Student: The target is an antitoxin VbhA domain-containing protein from Alphaproteobacteria: MPPTPRPAISNEERSRREQEVGFARGSVHFKGGVLSEAVEQLSARYVGGEIDSDELTAAILVAESTRTTAITR

The starting minibinder is: SKKEKVKFLKELVDFIKKKSKELGRPLDFKDEKVIEELKKFAEEKGHPKAAKKIEEFYEVVKKGIQLNPNIKFDHLLALKLFLTENFLNQ

Folding the sequences together gives this model.
Amino acid sequence: MPPTPRPAISNEERSRREQEVGFARGSVHFKGGVLSEAVEQLSARYVGGEIDSDELTAAILVAESTRTTAITR
Amino acid sequence: SKKEKVKFLKELVDFIKKKSKELGRPLDFKDEKVIEELKKFAEEKGHPKAAKKIEEFYEVVKKGIQLNPNIKFDHLLALKLFLTENFLNQ
């Protein structure tokens, strides 16, 4: 499937997204948790501008629900 | 159950985005009134444990801003990931 063209985000927006993800990571680490590798990879795509905040949210919820709830279906 | 918690998280995110659109700006998670509204939403949806985690997140935000007052982002993503780890995953 060919990728849909998406406008590049500005360097300012990329920096803002980096700070946003860093704070989120810190909030989880503060309570003794860690972001999963899947969430880290999705967050990197968000920072890079490949996906937006809504897409990131949806992907995180799918990844976390399928990773940990597959047994309890 | 995990599925009910995922449903709640989706509903919470939708609620926050609706409020942000009504205001024309991201919600300010430093604002105690915002936090109380989110806690009330969680309680009304039958998730008082999530309301407690929202309060814990509020303390993290306040502490984080105290340490770095020049933040340039809203805290919605942080809230999502905080609740994913501390409410959804127990």
């Amino acid at each position: 499937m060919p990728p849909t063209p998406r406008p590049a985000i500005s360097n300012e927006e990329r920096s803002r997204r980096e700070q946003e993800v860093g704070f989120a990571r810190g909030s989880v680490h503060f309570k003794g948790g860690v972001l999963s590798e899947a969430v880290e990879q999705l967050s990197a795509r968000y920072v890079g501008g490949e996906i937006d905040s809504d897409e990131l949210t949806a992907a995180i919820l799918v990844a976390e629900s399928t990773r940990t709830t597959a047994i309890t279906r | 159950s995990k599925k009910e918690k995922v449903k709640f998280l989706k509903e919470l995110v939708d609620f926050i985005k609706k409020k942000s659109k009504e205001l024309g700006r991201p919600l300010d998670f430093k604002d105690e009134k915002v936090i109380e509204e989110l806690k009330k939403f969680a309680e009304e949806k039958g998730h008082p444990k999530a309301a407690k985690k929202i309060e814990e997140f509020y303390e993290v935000v306040k502490k984080g801003i105290q340490l770095n007052p020049n933040i340039k982002f809203d805290h919605l993503l942080a809230l999502k990931l905080f609740l994913t780890e501390n409410f959804l995953n127990q």

All structures and binding effects we discuss are computed predictions, not experimental findings.

Is there any binding benefit from glutamate in place of the binder's Leu88?

Tutor: None, it's a predicted liability. Leu88, on helix 4, only grazes the target's Glu64. Glutamate puts a second negative charge there, and the repulsion probably outweighs a new salt bridge from binder Lys5 to that same residue. The starting design remains our template.

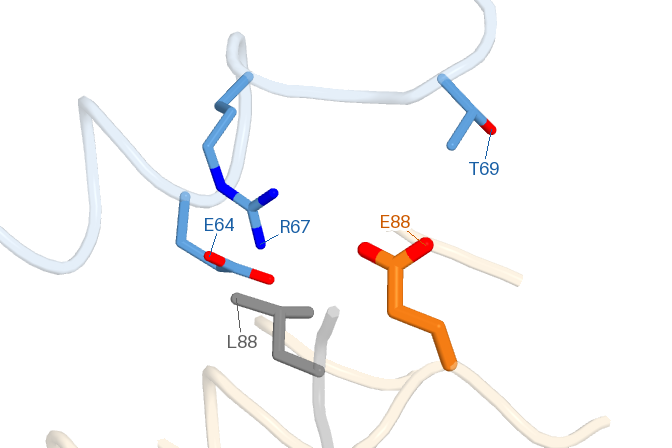
Glutamate (orange) in place of Leu88 (gray, overlaid from the old binder), with target Glu64, Arg67 and Thr69 in blue. Dashes in these pictures mark polar contacts in a single prediction; only those that persist from model to model count as bonds in the text.

Student: Would the variant with glutamine in place of Phe57 bind more weakly than the template, or more strongly?

Tutor: More weakly, by prediction. This helix 3 position trades a faint contact with target Ser27 for a hydrogen bond, which may not repay the loss of a large hydrophobic ring.

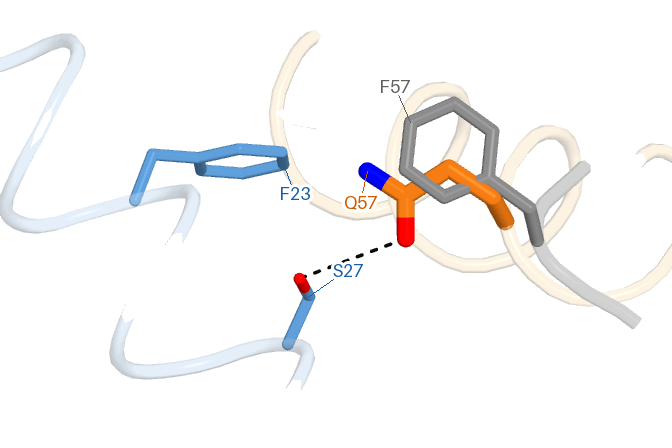
Glutamine in place of Phe57, with target Phe23 and Ser27.

Student: With leucine in place of Lys3, does the binder attach better?

Tutor: Yes, it's predicted to, and this variant becomes the template. Neither residue at this helix 1 position touches the target consistently, so contacts don't explain the gain.

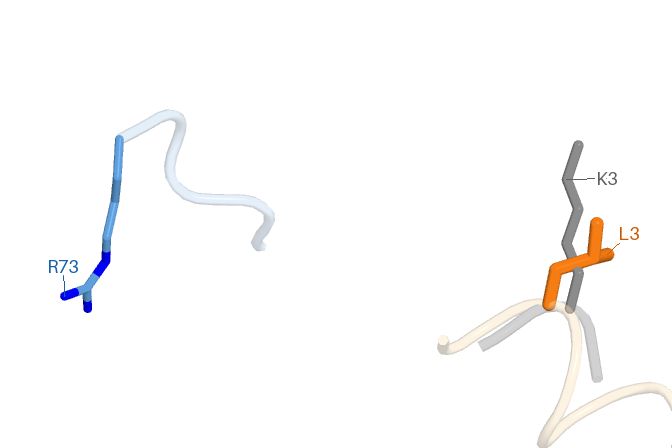
Leucine in place of Lys3, with target Arg73.

Student: Tell me whether valine in place of Thr84 affects binding.

Tutor: It seems to: modelled binding improves, and valine is kept. Both helix 4 residues rest against target Glu64. Swapping a hydroxyl for a methyl may suit the nonpolar surface nearby, at target Ile60 and Leu61.

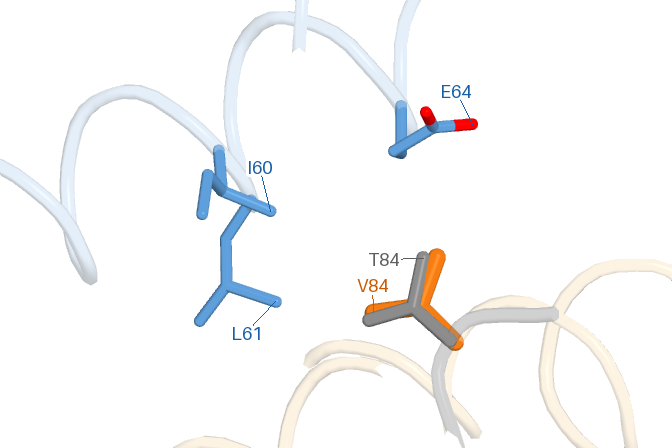
Valine in place of Thr84, with target Ile60, Leu61 and Glu64.

Student: How would you characterise leucine in place of Ile71?

Tutor: Neutral: predicted binding is about the same, so isoleucine stays. Either side chain reaches from this loop to target Phe23, apparently offering similar hydrophobic cover.

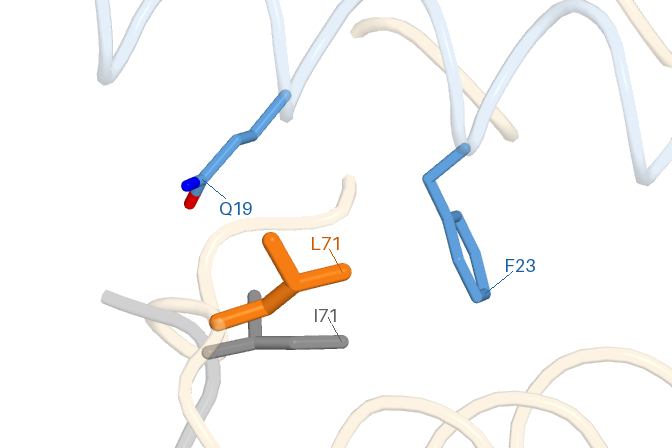
Leucine in place of Ile71, with target Gln19 and Phe23.

Student: Does tyrosine in place of Asn89 reduce binding?

Tutor: Yes, it's expected to. Asn89, on helix 4, hydrogen-bonds to target Glu64. Tyrosine instead lies against target Arg67 and hydrogen-bonds there, which suggests Glu64 is the more valuable partner.

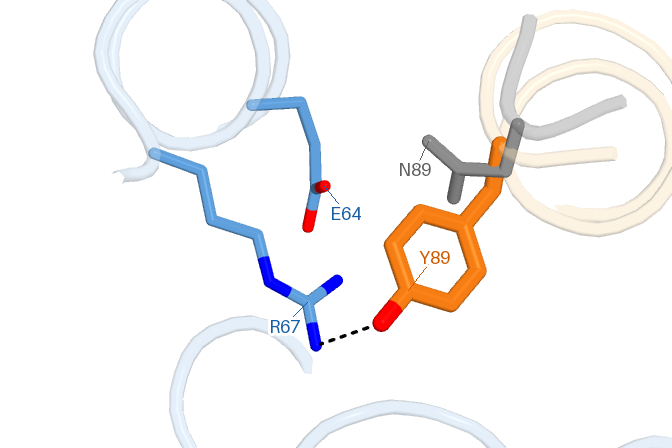
Tyrosine in place of Asn89, with target Glu64 and Arg67.

Student: Any benefit from threonine in place of Leu81?

Tutor: None, it's a large predicted liability. From helix 4, leucine nestles among target Ala24, Leu35, Val39 and Ile60. The shorter threonine reaches only the first two, probably leaving this hydrophobic pocket underfilled.

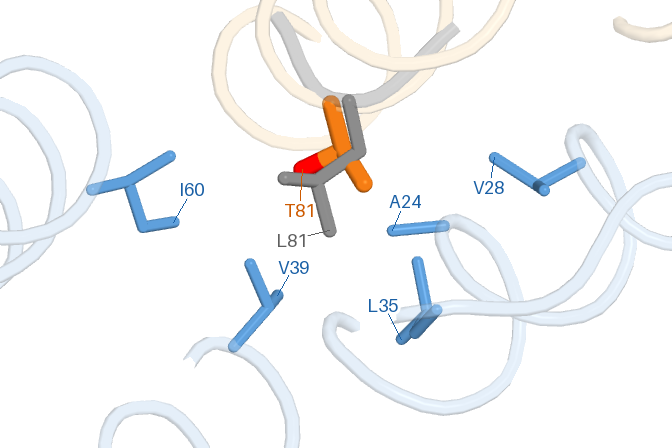
Threonine in place of Leu81, with target Ala24, Leu35, Val39 and Ile60.

Student: Would glutamate in place of Leu81 make binding weaker or stronger?

Tutor: Weaker than the template, the predictions say. Glutamate keeps leucine's partners and adds a hydrogen bond to target Ser43, but burying a charge among nonpolar groups likely costs more than that bond returns.

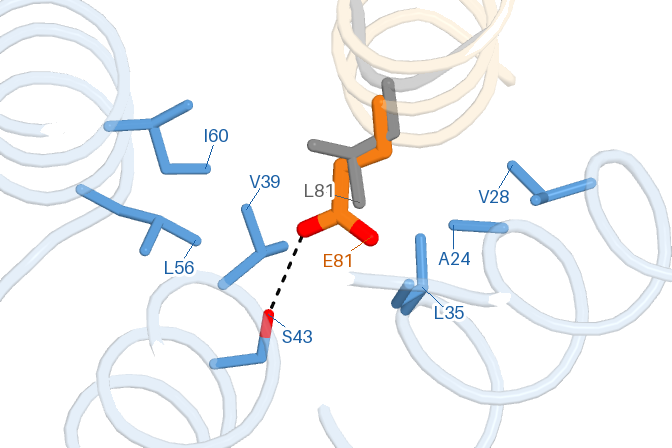
Glutamate in place of Leu81, with target Ala24, Leu35, Val39, Ser43 and Ile60.

Student: Does the binder attach better with methionine in place of Gly64?

Tutor: Yes, computed binding improves, giving a new template. Glycine, on helix 3, scarcely meets target Phe23, whereas methionine spreads across target Phe23, Gly26, Ser27 and Phe30. Its flexible side chain plausibly fills the space between the aromatic rings.

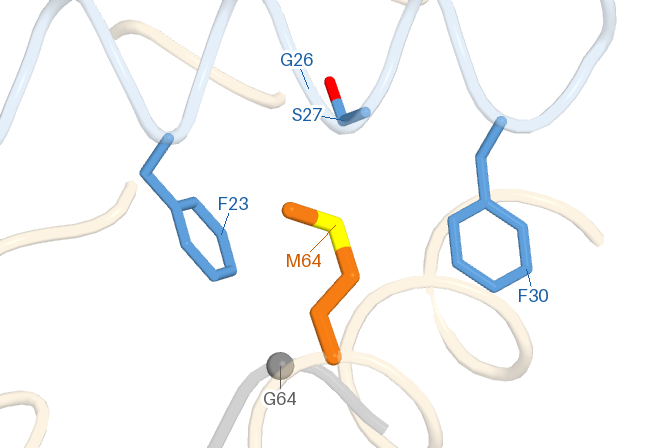
Methionine in place of Gly64, with target Phe23, Gly26, Ser27 and Phe30.

Student: Tell me whether histidine in place of Val6 makes a difference.

Tutor: It seems to: predicted binding weakens. Valine, on helix 1, just brushes target Ser65, while histidine presses against both Ser65 and Leu61. The added contact doesn't explain the loss.

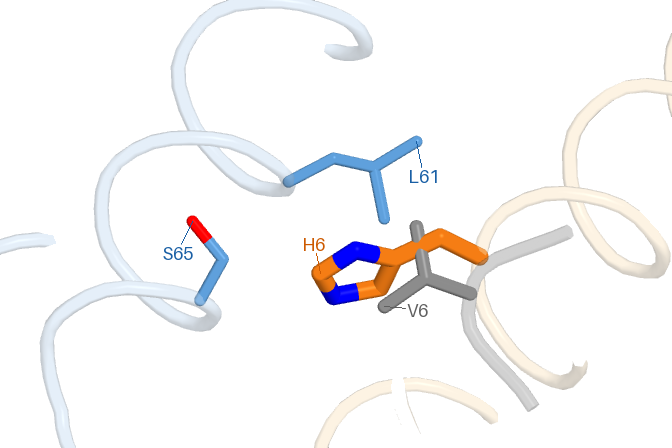
Histidine in place of Val6, with target Leu61 and Ser65.

Student: Characterise the effect of isoleucine in place of Leu9.

Tutor: Neutral: modelled binding is essentially unaltered, and leucine stays. Both isomers lean from helix 1 onto target Leu61.

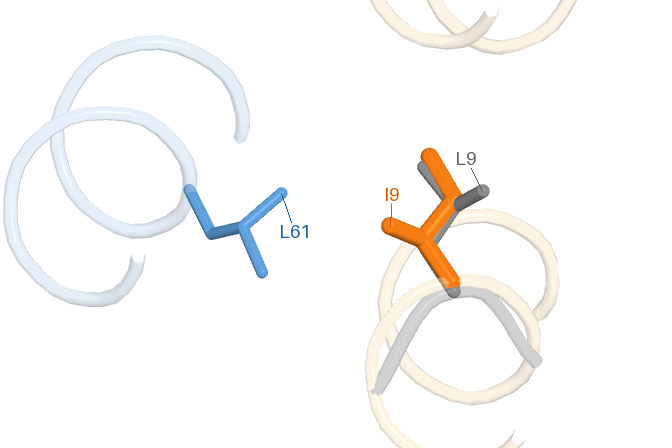
Isoleucine in place of Leu9, with target Leu61.

Student: Does isoleucine in place of Val13, together with valine in place of Glu85, reduce binding?

Tutor: No, predicted binding increases, and both mutations join the template. On helix 1, Ile13 lightly touches target Thr57, where valine has no lasting contact. On helix 4, Val85 keeps glutamate's contact with target Val28 but not with Gly33. The salt bridge from binder Glu56 to target Lys31 also disappears. A nonpolar partner may suit Val28, but neither mutation can be credited alone.

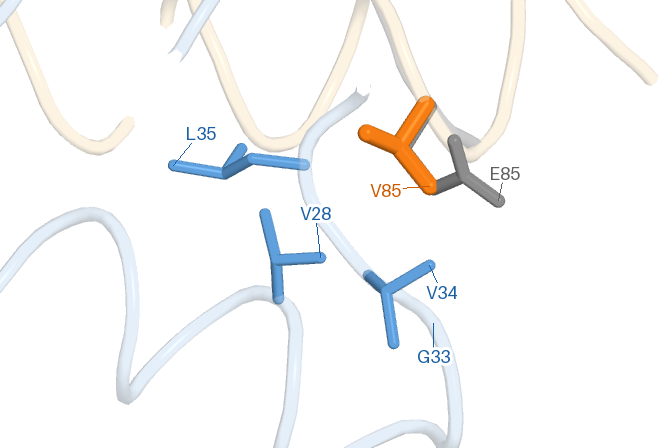
Valine in place of Glu85, with target Val28, Gly33, Val34 and Leu35.

Student: Any binding benefit from glycine in place of Lys80?

Tutor: None, it's a severe liability in the predictions. Lysine lies along target Thr57 and hydrogen-bonds to it. Glycine does neither, and binder Leu81 also loses touch with target Ala24. Glycine's flexibility may unsettle helix 4 as well.

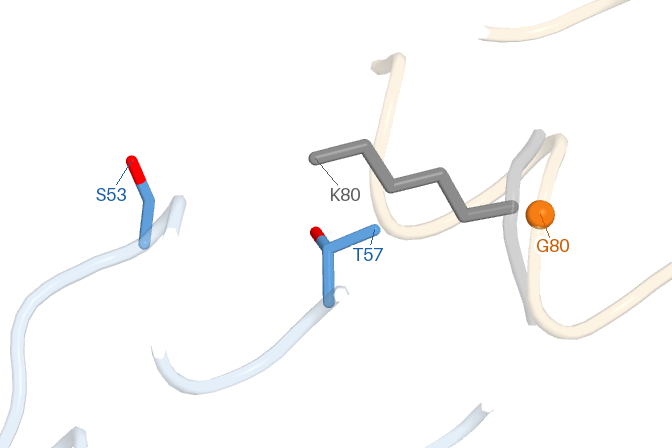
Glycine in place of Lys80, with target Ser53 and Thr57.

Student: Would the variant with phenylalanine in place of Leu81 bind more weakly or more strongly?

Tutor: Probably neither; it's computed as roughly equal, so the template keeps leucine. The ring meets the same target residues, Ala24, Leu35, Val39 and Ile60, suggesting the pocket accepts a larger hydrophobic group without rewarding it.

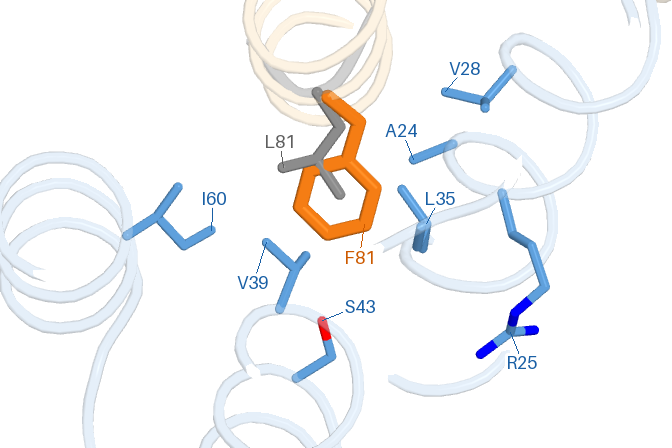
Phenylalanine in place of Leu81, with target Ala24, Leu35, Val39 and Ile60.

Student: With isoleucine in place of Ala78, does the binder attach better?

Tutor: No, it's predicted to attach far less well. Both helix 4 residues sit against target Phe23 and Ala24, but with isoleucine, binder Val61, Ile65 and His75 all lose contact with Phe23. The extra bulk probably disrupts the fit around that ring.

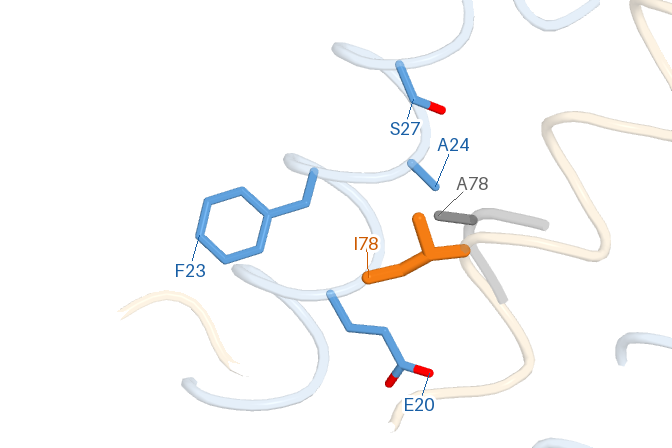
Isoleucine in place of Ala78, with target Glu20, Phe23, Ala24 and Ser27.

Student: Does serine in place of Asn89 affect binding?

Tutor: It doesn't appear to in the predictions, so asparagine stays. Serine preserves the hydrogen bond to target Glu64 and adds one to target Arg67, again suggesting that Glu64 matters more.

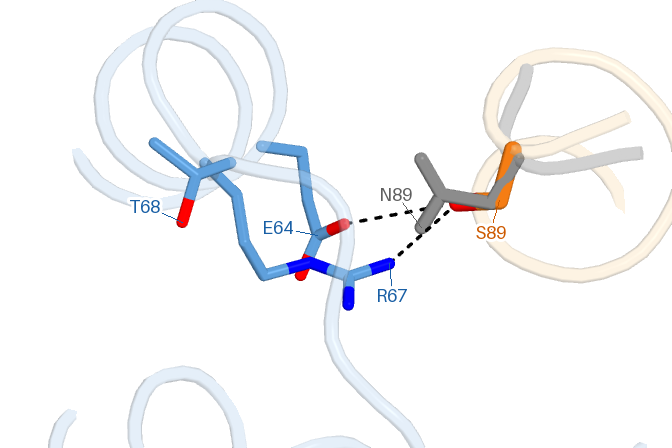
Serine in place of Asn89, with target Glu64, Arg67 and Thr68.

Student: Which design comes out best overall?

Tutor: The template carrying Leu3, Ile13, Met64, Val84 and Val85. It's predicted to bind far better than the starting design, with a confidently modelled interface. Its sequence is: SKLEKVKFLKELIDFIKKKSKELGRPLDFKDEKVIEELKKFAEEKGHPKAAKKIEEFYEVVKKMIQLNPNIKFDHLLALKLFLVVNFLNQ

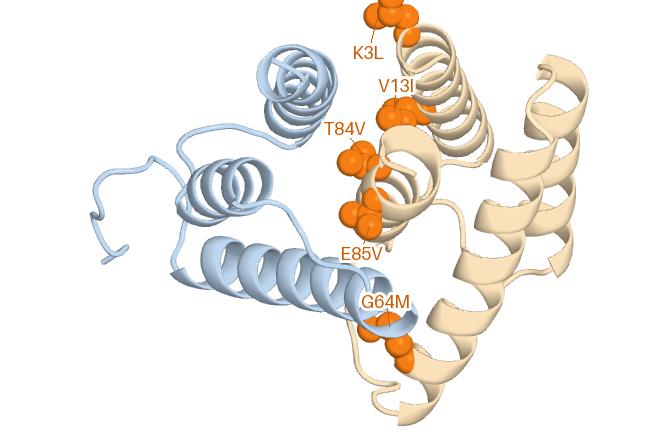
The whole final complex, with the target pale blue, the binder pale orange and side chains that differ from the start as orange spheres.

Student: So what does this target want from a binder?

Tutor: The predictions favor a closely fitted hydrophobic face. Binder Val61, Ile65, Ile71, Phe73 and His75 gather around target Phe23, and a long nonpolar side chain at binder position 64 spans from that ring to Phe30. On helix 4, they favor a small residue at 78, leucine or phenylalanine at 81, and valine over threonine at 84. Ile13 and Val85 are supported only as a pair, and Leu3 helps for no evident reason.

The polar links that look worth keeping are binder Lys80 to target Thr57, and asparagine or serine at 89 to target Glu64. Binder Lys17 also forms a salt bridge with target Asp54, though no variant tests it.

The predictions argue most strongly against bulk at binder position 78, glycine at 80 and a short polar residue at 81. They also disfavor negative charge at 81 or 88, glutamine at 57, histidine at 6 and tyrosine at 89. An extra hydrogen bond seems a poor trade for a well-fitted hydrophobic side chain.